# Substitutions in a minibinder against glutathione S-transferase

Target, glutathione S-transferase: MITLYTFGPQFGLPDPSPFVMKAQVLLTMSGLPFTTDTRGFRKAPKGKLPYLRDGETVVADSTLIRWHLERAHGIDFDAGYGPAETAIGWAVEKMLEDHLYWAIVHARWVDDANFARGPANFFKAVPAPVRPLVEAIIRRKVRGNLHAHGLGRHDRPTIEALGLRSIAALGDILGDRPHLLGRSPSGADATAYAFVAATLCPVFETPLREAVAGLPNLVAYEARMRERYFAGSAAA

Starting binder, 79 residues: RRRRLRRLVRRVLDLVYAYLSRRAKRLEKDDDDDDDDSQSERQSLYFLLFLLYSFLDSKGFDDFFNNFFDDDDDDRRRR

Predicted structure:
Amino acid sequence: MITLYTFGPQFGLPDPSPFVMKAQVLLTMSGLPFTTDTRGFRKAPKGKLPYLRDGETVVADSTLIRWHLERAHGIDFDAGYGPAETAIGWAVEKMLEDHLYWAIVHARWVDDANFARGPANFFKAVPAPVRPLVEAIIRRKVRGNLHAHGLGRHDRPTIEALGLRSIAALGDILGDRPHLLGRSPSGADATAYAFVAATLCPVFETPLREAVAGLPNLVAYEARMRERYFAGSAAA
Amino acid sequence: RRRRLRRLVRRVLDLVYAYLSRRAKRLEKDDDDDDDDSQSERQSLYFLLFLLYSFLDSKGFDDFFNNFFDDDDDDRRRR
Repeated sequence: MITLYTFGPQFGLPDPSPFVMKAQVLLTMSGLPFTTDTRGFRKAPKGKLPYLRDGETVVADSTLIRWHLERAHGIDFDAGYGPAETAIGWAVEKMLEDHLYWAIVHARWVDDANFARGPANFFKAVPAPVRPLVEAIIRRKVRGNLHAHGLGRHDRPTIEALGLRSIAALGDILGDRPHLLGRSPSGADATAYAFVAATLCPVFETPLREAVAGLPNLVAYEARMRERYFAGSAAA
Repeated sequence: RRRRLRRLVRRVLDLVYAYLSRRAKRLEKDDDDDDDDSQSERQSLYFLLFLLYSFLDSKGFDDFFNNFFDDDDDDRRRR
């Protein structure tokens, strides 16, 4: 009944997009049966993945997907937590989604070595004579998106420092707790896991990855969440 | 003239998109094998088509074309 539209496994991750991984975790947390489909990109509402189809309802954006599951299926992703705790969860999600995300994009697409390790592989199907042109066009578009956001107006050391600050904040907020807000998982853990996993992606060599790898609580958190929500995945 | 270059670049990208779309459809028809390399190729191709589709709408292409070919000259003109 529910179909989540995704890019599919890549880079040793369940999905190269942390927003898709977030949606996968949310759906698994919900206990609702669902399937994934990688062929929906042509019909993507708002030009975005992930989106979800639930019967005749189509919902794009990972936050709106969460709200749909809550409203249509009665799921309480934050059961057991009060307003102050859930407000912290929301604030952490926005730090990751609206700021750290762009530092990860910069590291993957703008850095030539990391581009070669990961995203360049998407272009293998482009005919060789035009491949450099298509790569240049798309990488310039990515730089334009970064610039429009604002993060891409800084130099690399500043972008990295800002991303490292977000990782440090996440590590400190998690502390010794098993989940972001406490003992039990909450909806914000779908986002926190997705961004820790995306940052730890083994394909890339970045200061962001080194920082997460140097925080034992975040490393253990990634492994714990991966086992809990992706246990059937070969990417384990 | 930039207008002619814009149309030529757009035509090349449309042809690449069409080529990749046909390749994706051929891979879908052959997907009764569960070869991991074939699935990885399809997923990479879908991701690239997604990026190209988002770029090739008229606003996305116009924004790129103006920024790609005009940015270096813009700083000189402001002086």

The site combined target loops around F7–Q10 and T38–L49 with a largely helical, hydrophobic surface including W109, F122, F123, V134 and I137. Binder helix 2 spanned both regions. Helix 1 lay along target A125–I137 and also reached target R39, while helix 3 met target I137 and R140.

All structures here were modeled, so every effect on binding is a prediction rather than a measurement. Each design was made from the best one so far, called the parent.

## Design 1: S to N at position 44, Y to Q at position 53

In helix 2, binder S44 hydrogen-bonded to target Q10 and touched target F122, while binder Y53 had no consistent partner. The double substitution scored above the starting binder and became the parent.

N44 kept serine's contacts, and Q53 hydrogen-bonded to the backbone of target F41 and rested against target R42. An amide suits exposed loop backbone, which may explain the gain, although neither substitution was tested alone.

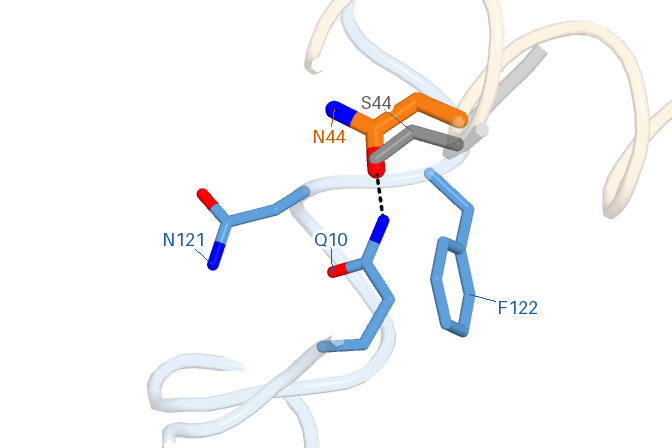
S to N at position 44 (old side chain gray, new orange), with target Q10, N121 and F122 in blue. Each close-up shows one of several predicted models, with close polar atoms joined by dashes; the text goes by what most predictions agree on, which may be fewer bonds.

## Design 2: F to L at position 50, D to K at position 74

Binder F50 sat against target F7, F41, G47 and K48; binder D74, in helix 3, made no lasting contact. This design scored about level with the parent, which was retained.

L50 traded target K48 for target L49, and K74 stayed unengaged. Binder L52 reached target I138, but binder Q53 lost its backbone bond, so gains and losses may have canceled.

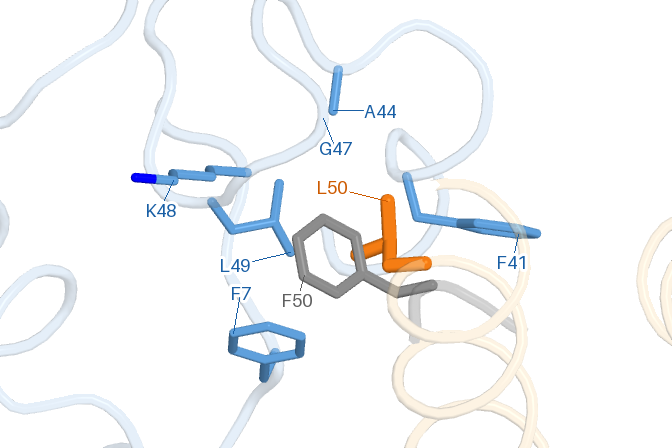
F to L at position 50, with target F7, F41, G47, K48 and L49.

## Design 3: L to F at position 20

Binder L20, in helix 1, leaned on target A125 and V126. Phenylalanine was computed to be strongly unfavorable and was dropped.

The binder could no longer be placed reliably, leaving no contacts to interpret. Possibly the rigid ring was too bulky beside this loop.

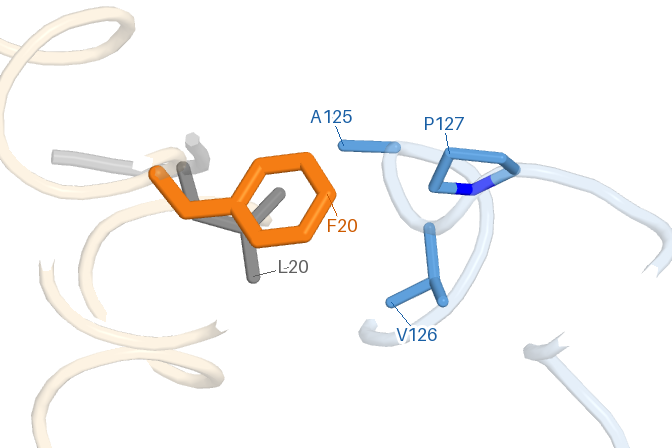
L to F at position 20, with target A125, V126 and P127.

## Design 4: L to F at position 45, D to F at position 74

Binder L45 touched target A125, and binder D74 had no regular partner. The design was predicted to bind more weakly and was set aside.

Neither ring found a new partner, and binder R23 lost contact with target A125. Crowding near that loop is plausible, but an exposed hydrophobic residue at position 74 could also have contributed.

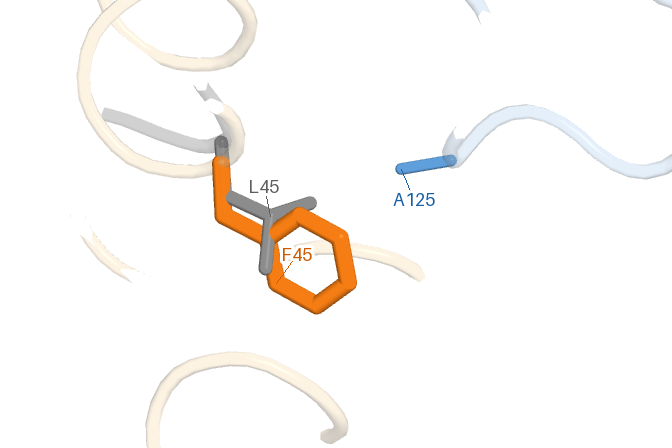
L to F at position 45, with target A125.

## Design 5: F to M at position 47

Binder F47, central to helix 2, contacted target F7, W109 and F122. The methionine variant was predicted to bind more tightly and became the parent.

M47 kept target F7 and F122 but gave up W109. Binder N44 gained contact with target N121, binder L48 with target F122, and binder Q53 hydrogen-bonded to the backbone of target R42. A flexible side chain probably fitted among the aromatic rings more easily, letting the helix settle.

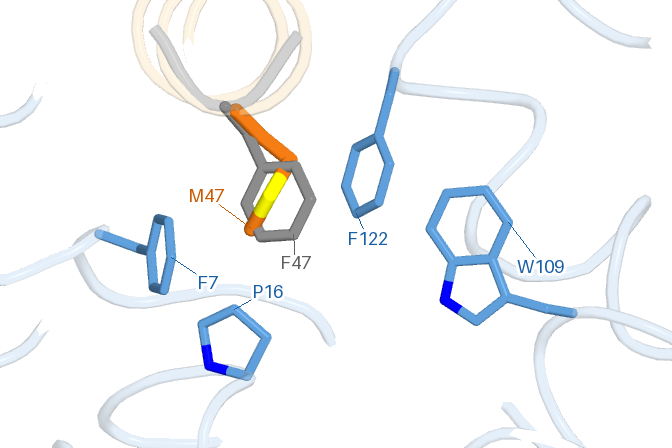
F to M at position 47, with target F7, P16, W109 and F122.

## Design 6: V to I at position 9, D to K at position 63

Binder V9 only grazed target I137, and binder D63 had no stable contact. The pair was computed to be neutral and was not kept.

I9 remained marginal and K63 found no partner, suggesting that both positions were too peripheral to matter.

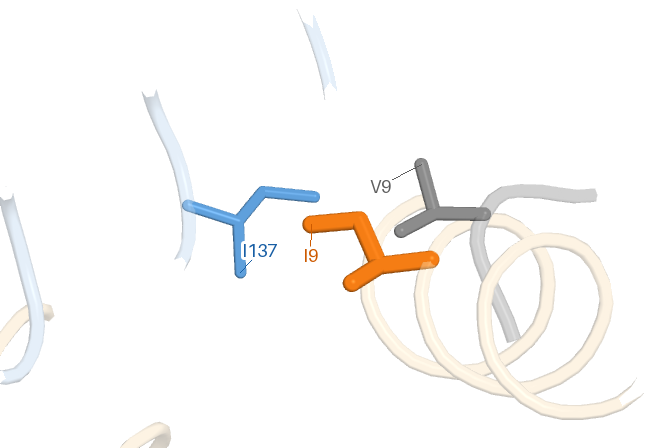
V to I at position 9, with target I137.

## Design 7: N to F at position 44, F to M at position 50

Binder N44 hydrogen-bonded to target Q10 and the backbone of target N121. Binder F50 lay against target F7, F41, G47 and K48. The design was inferior by the score and was discarded.

F44 touched target Q10, F11, N121 and F122 but made neither bond, and M50 lost target G47. Helix 1 gained contact with target R42 as binder Q53 lost it. Removing the amide was a likely cost, though it could not be separated from the change at position 50.

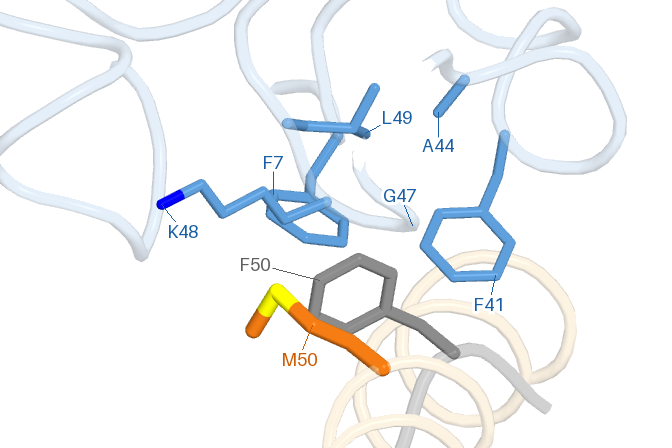
F to M at position 50, with target F7, F41, G47 and K48.

## Design 8: L to M at position 13, L to A at position 20, S to N at position 54

Binder L13 contacted target I137, binder L20 met target A125 and V126, and binder S54 just brushed target G47. The result was expected to be a stronger binder, and all three substitutions were carried forward.

M13 spread across target V134, I137 and I138, while N54 hydrogen-bonded to the backbone of target G47. A20 made no persistent contact, but binder L48 shifted from target F122 to V126, and binder L51 picked up target F122. Broader hydrophobic coverage, the new bond or reduced bulk at position 20 could each have helped; none was isolated.

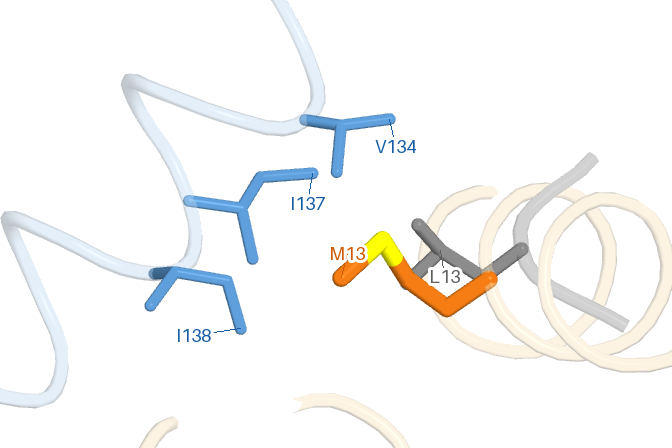
L to M at position 13, with target V134, I137 and I138.

## Design 9: Q to R at position 43, F to L at position 68

Binder Q43 hydrogen-bonded to the backbone of target G8 and P9. Binder F68 lay against target R140 and bonded to it through backbone. Predicted binding was essentially unchanged, so the parent stayed.

R43 kept only the bond to target P9, and L68 touched target R140 without bonding. The lost bonds apparently mattered little or were offset.

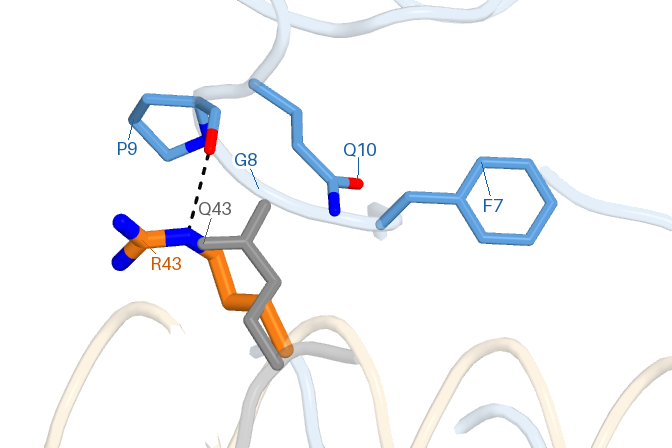
Q to R at position 43, with target F7, G8, P9 and Q10.

## Design 10: Q to R at position 43

Besides its bonds, binder Q43 touched target G8 and Q10. Arginine alone scored about the same as the parent and was not adopted.

R43 again lay along target G8 and P9 and bonded to the latter's backbone. This loop seemed to accept either long polar side chain.

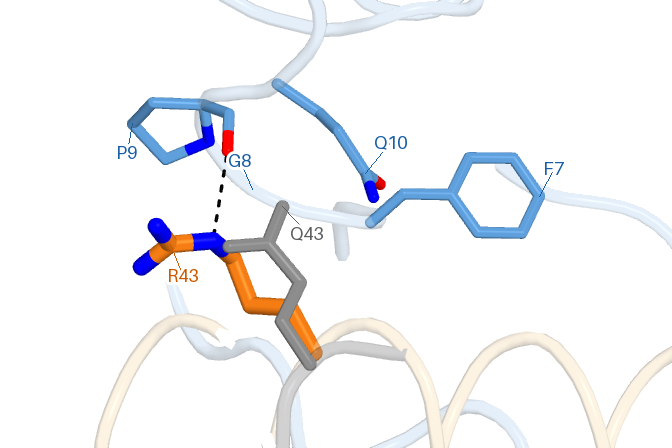
Q to R at position 43, beside target F7 through Q10.

## Design 11: L to T at position 8, Y to H at position 19, Y to R at position 46

Binder L8 had no regular partner, binder Y19 rested on target P127, and binder Y46 on target R39 and F41. The combination was computed to be neutral, leaving the parent in place.

T8 stayed unengaged. H19 kept target P127 and bonded to the backbone of target A125, while R46 bonded to the backbone of target F7 and touched target T38 and F41. These bonds may have been offset by lost packing between binder V16 and target V134, and binder L51 and target F122.

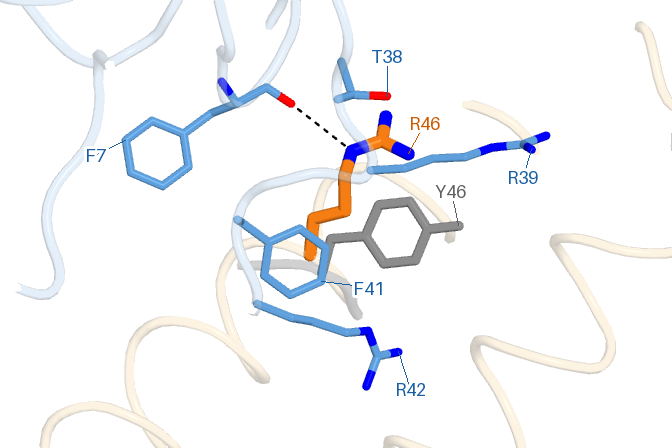
Y to R at position 46, with target F7, T38, R39 and F41.

## Design 12: Q to R at position 43, Y to R at position 46, F to L at position 68

Binder Q43 engaged target G8–Q10, binder Y46 met target R39 and F41, and binder F68 met target R140. The design scored on a par with the parent and was not kept.

R43 and R46 bonded to the backbone of target P9 and F7, respectively, and L68 preserved both packing and bonding with target R140. The replacements appeared to offer equivalent interactions.

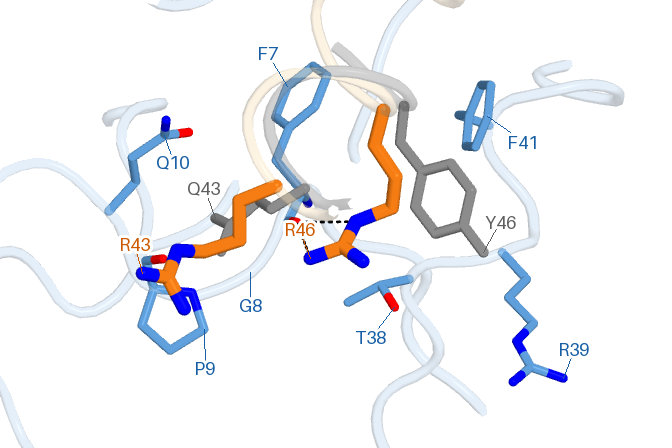
Y to R at position 46 and Q to R at position 43, with target F7–Q10, T38, R39 and F41.

## Design 13: Y to R at position 46, F to L at position 68

Binder Y46 leaned on target R39 and F41, and binder F68 on target R140. Replacing both rings left predicted binding similar, and the parent stood.

R46 again bonded to the backbone of target F7, but L68 made no bond and binder L51 lost target F122. Neither ring seemed essential.

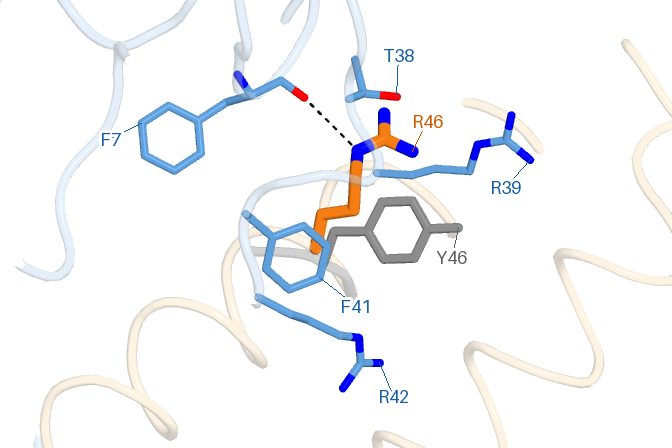
Y to R at position 46, near target F7, T38, F41 and R42.

## Design 14: Y to F at position 19, D to N at position 31, L to F at position 48

Binder Y19 touched target P127, binder D31 had no lasting contact in this parent, and binder L48 met target F123, A125 and V126. The design was expected to be a weaker binder and was dropped.

F19 kept target P127 and N31 stayed free. F48 gained target F122 and V134 while losing A125; binder L51 lost target F122, and binder Q43 its packing against target G8. The larger ring may have displaced helix 2, though the other substitutions could share the blame.

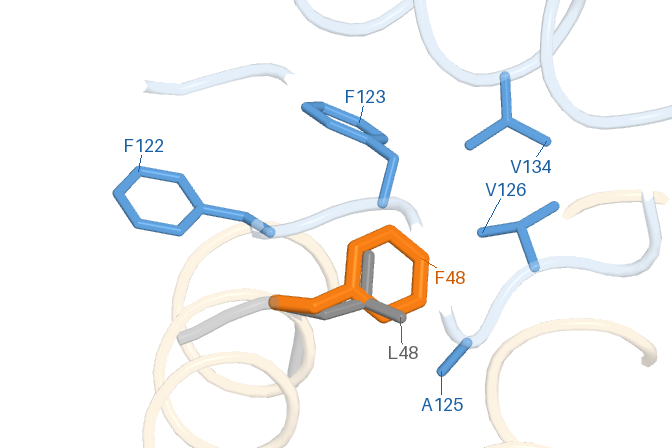
L to F at position 48, with target F122, F123, A125, V126 and V134.

## Design 15: S to L at position 40, D to K at position 63

Neither S40 nor D63 of the binder contacted the target consistently. The design was comparable by the score and was not carried forward.

L40 reached target Q10, while K63 again found nothing. Leucine against a polar side chain probably offered little hydrophobic benefit.

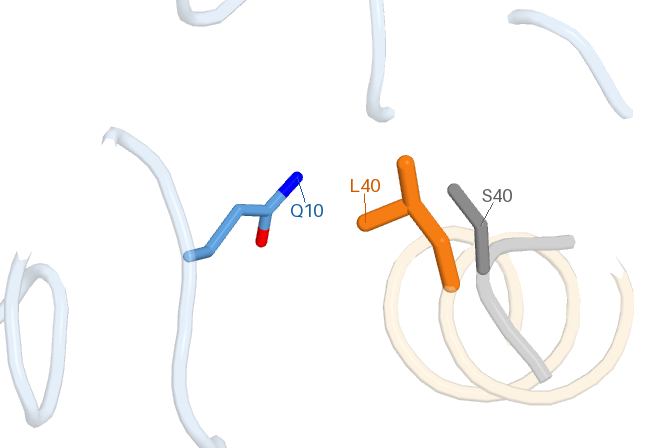
S to L at position 40, with target Q10.

## Design 16: N to S at position 67

Binder N67, in helix 3, skimmed target R140 and G144. Serine was computed to be neutral, so asparagine stayed.

S67 only brushed target R140, consistent with an edge position contributing little.

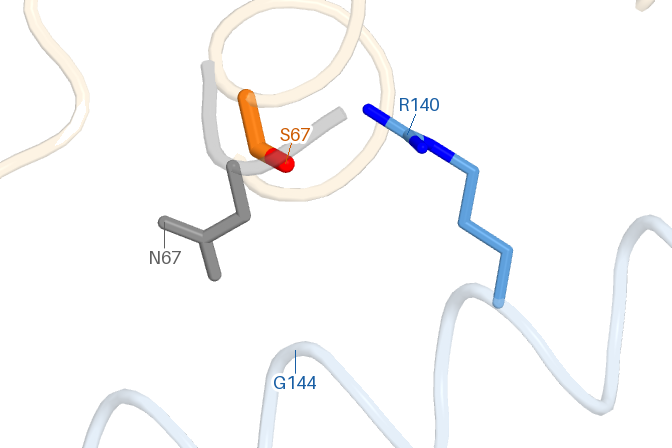
N to S at position 67, with target R140 and G144.

## Design 17: Y to R at position 46

Binder Y46, against target R39 and F41, was now replaced alone. The design scored level with the parent and was not adopted.

R46 touched target T38 and F41 without bonding to target F7. Its long aliphatic stem may have stood in for the ring.

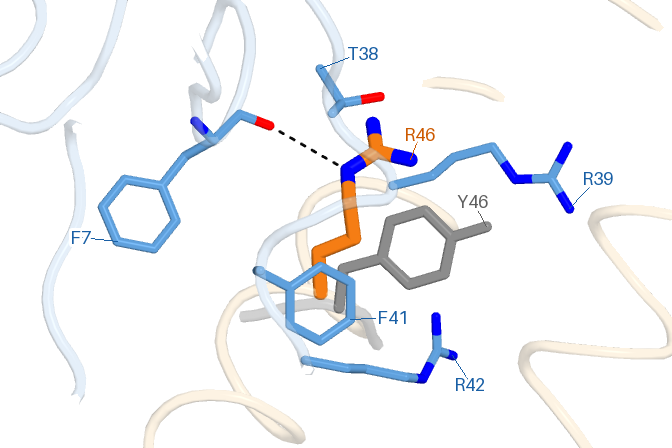
Y to R at position 46, beside target F7, T38, R39 and F41.

## The final design and what the predictions favor

Design 8 was the best overall: RRRRLRRLVRRVMDLVYAYASRRAKRLEKDDDDDDDDSQSERQNLYMLLFLLQNFLDSKGFDDFFNNFFDDDDDDRRRR

It combined the substitutions of designs 1, 5 and 8, scored far above the start, and had a confidently modeled interface.

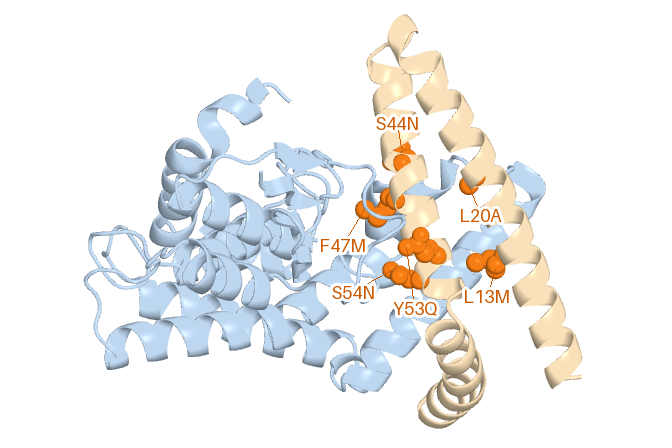
The final complex, with the target pale blue, the binder pale orange and side chains changed from the start as orange spheres.

The predictions favor a hydrophobic core on binder helix 2, with M47, L48, F50 and L51 covering target F7, F41, W109, F122 and F123. Binder M13, V16, F55 and F64 extend that core over target V134–K141. Flexible methionine at position 47 was the only gain traced to a single substitution.

Around the core, they favor amides at binder positions 44, 53 and 54, able to hydrogen-bond to target Q10 and the backbone of target N121, F41 and G47, although each arrived alongside other changes. Binder positions 43 and 46 tolerated arginine, and 50 and 68 leucine, without benefit.

They argue against extra bulk facing the target's A125–P127 loop, most clearly phenylalanine at binder position 20 and more tentatively at 45 and 48. Replacing the amide at position 44 with a ring also looked risky, while the peripheral substitutions at 9, 40, 63 and 67 offered no predicted gain.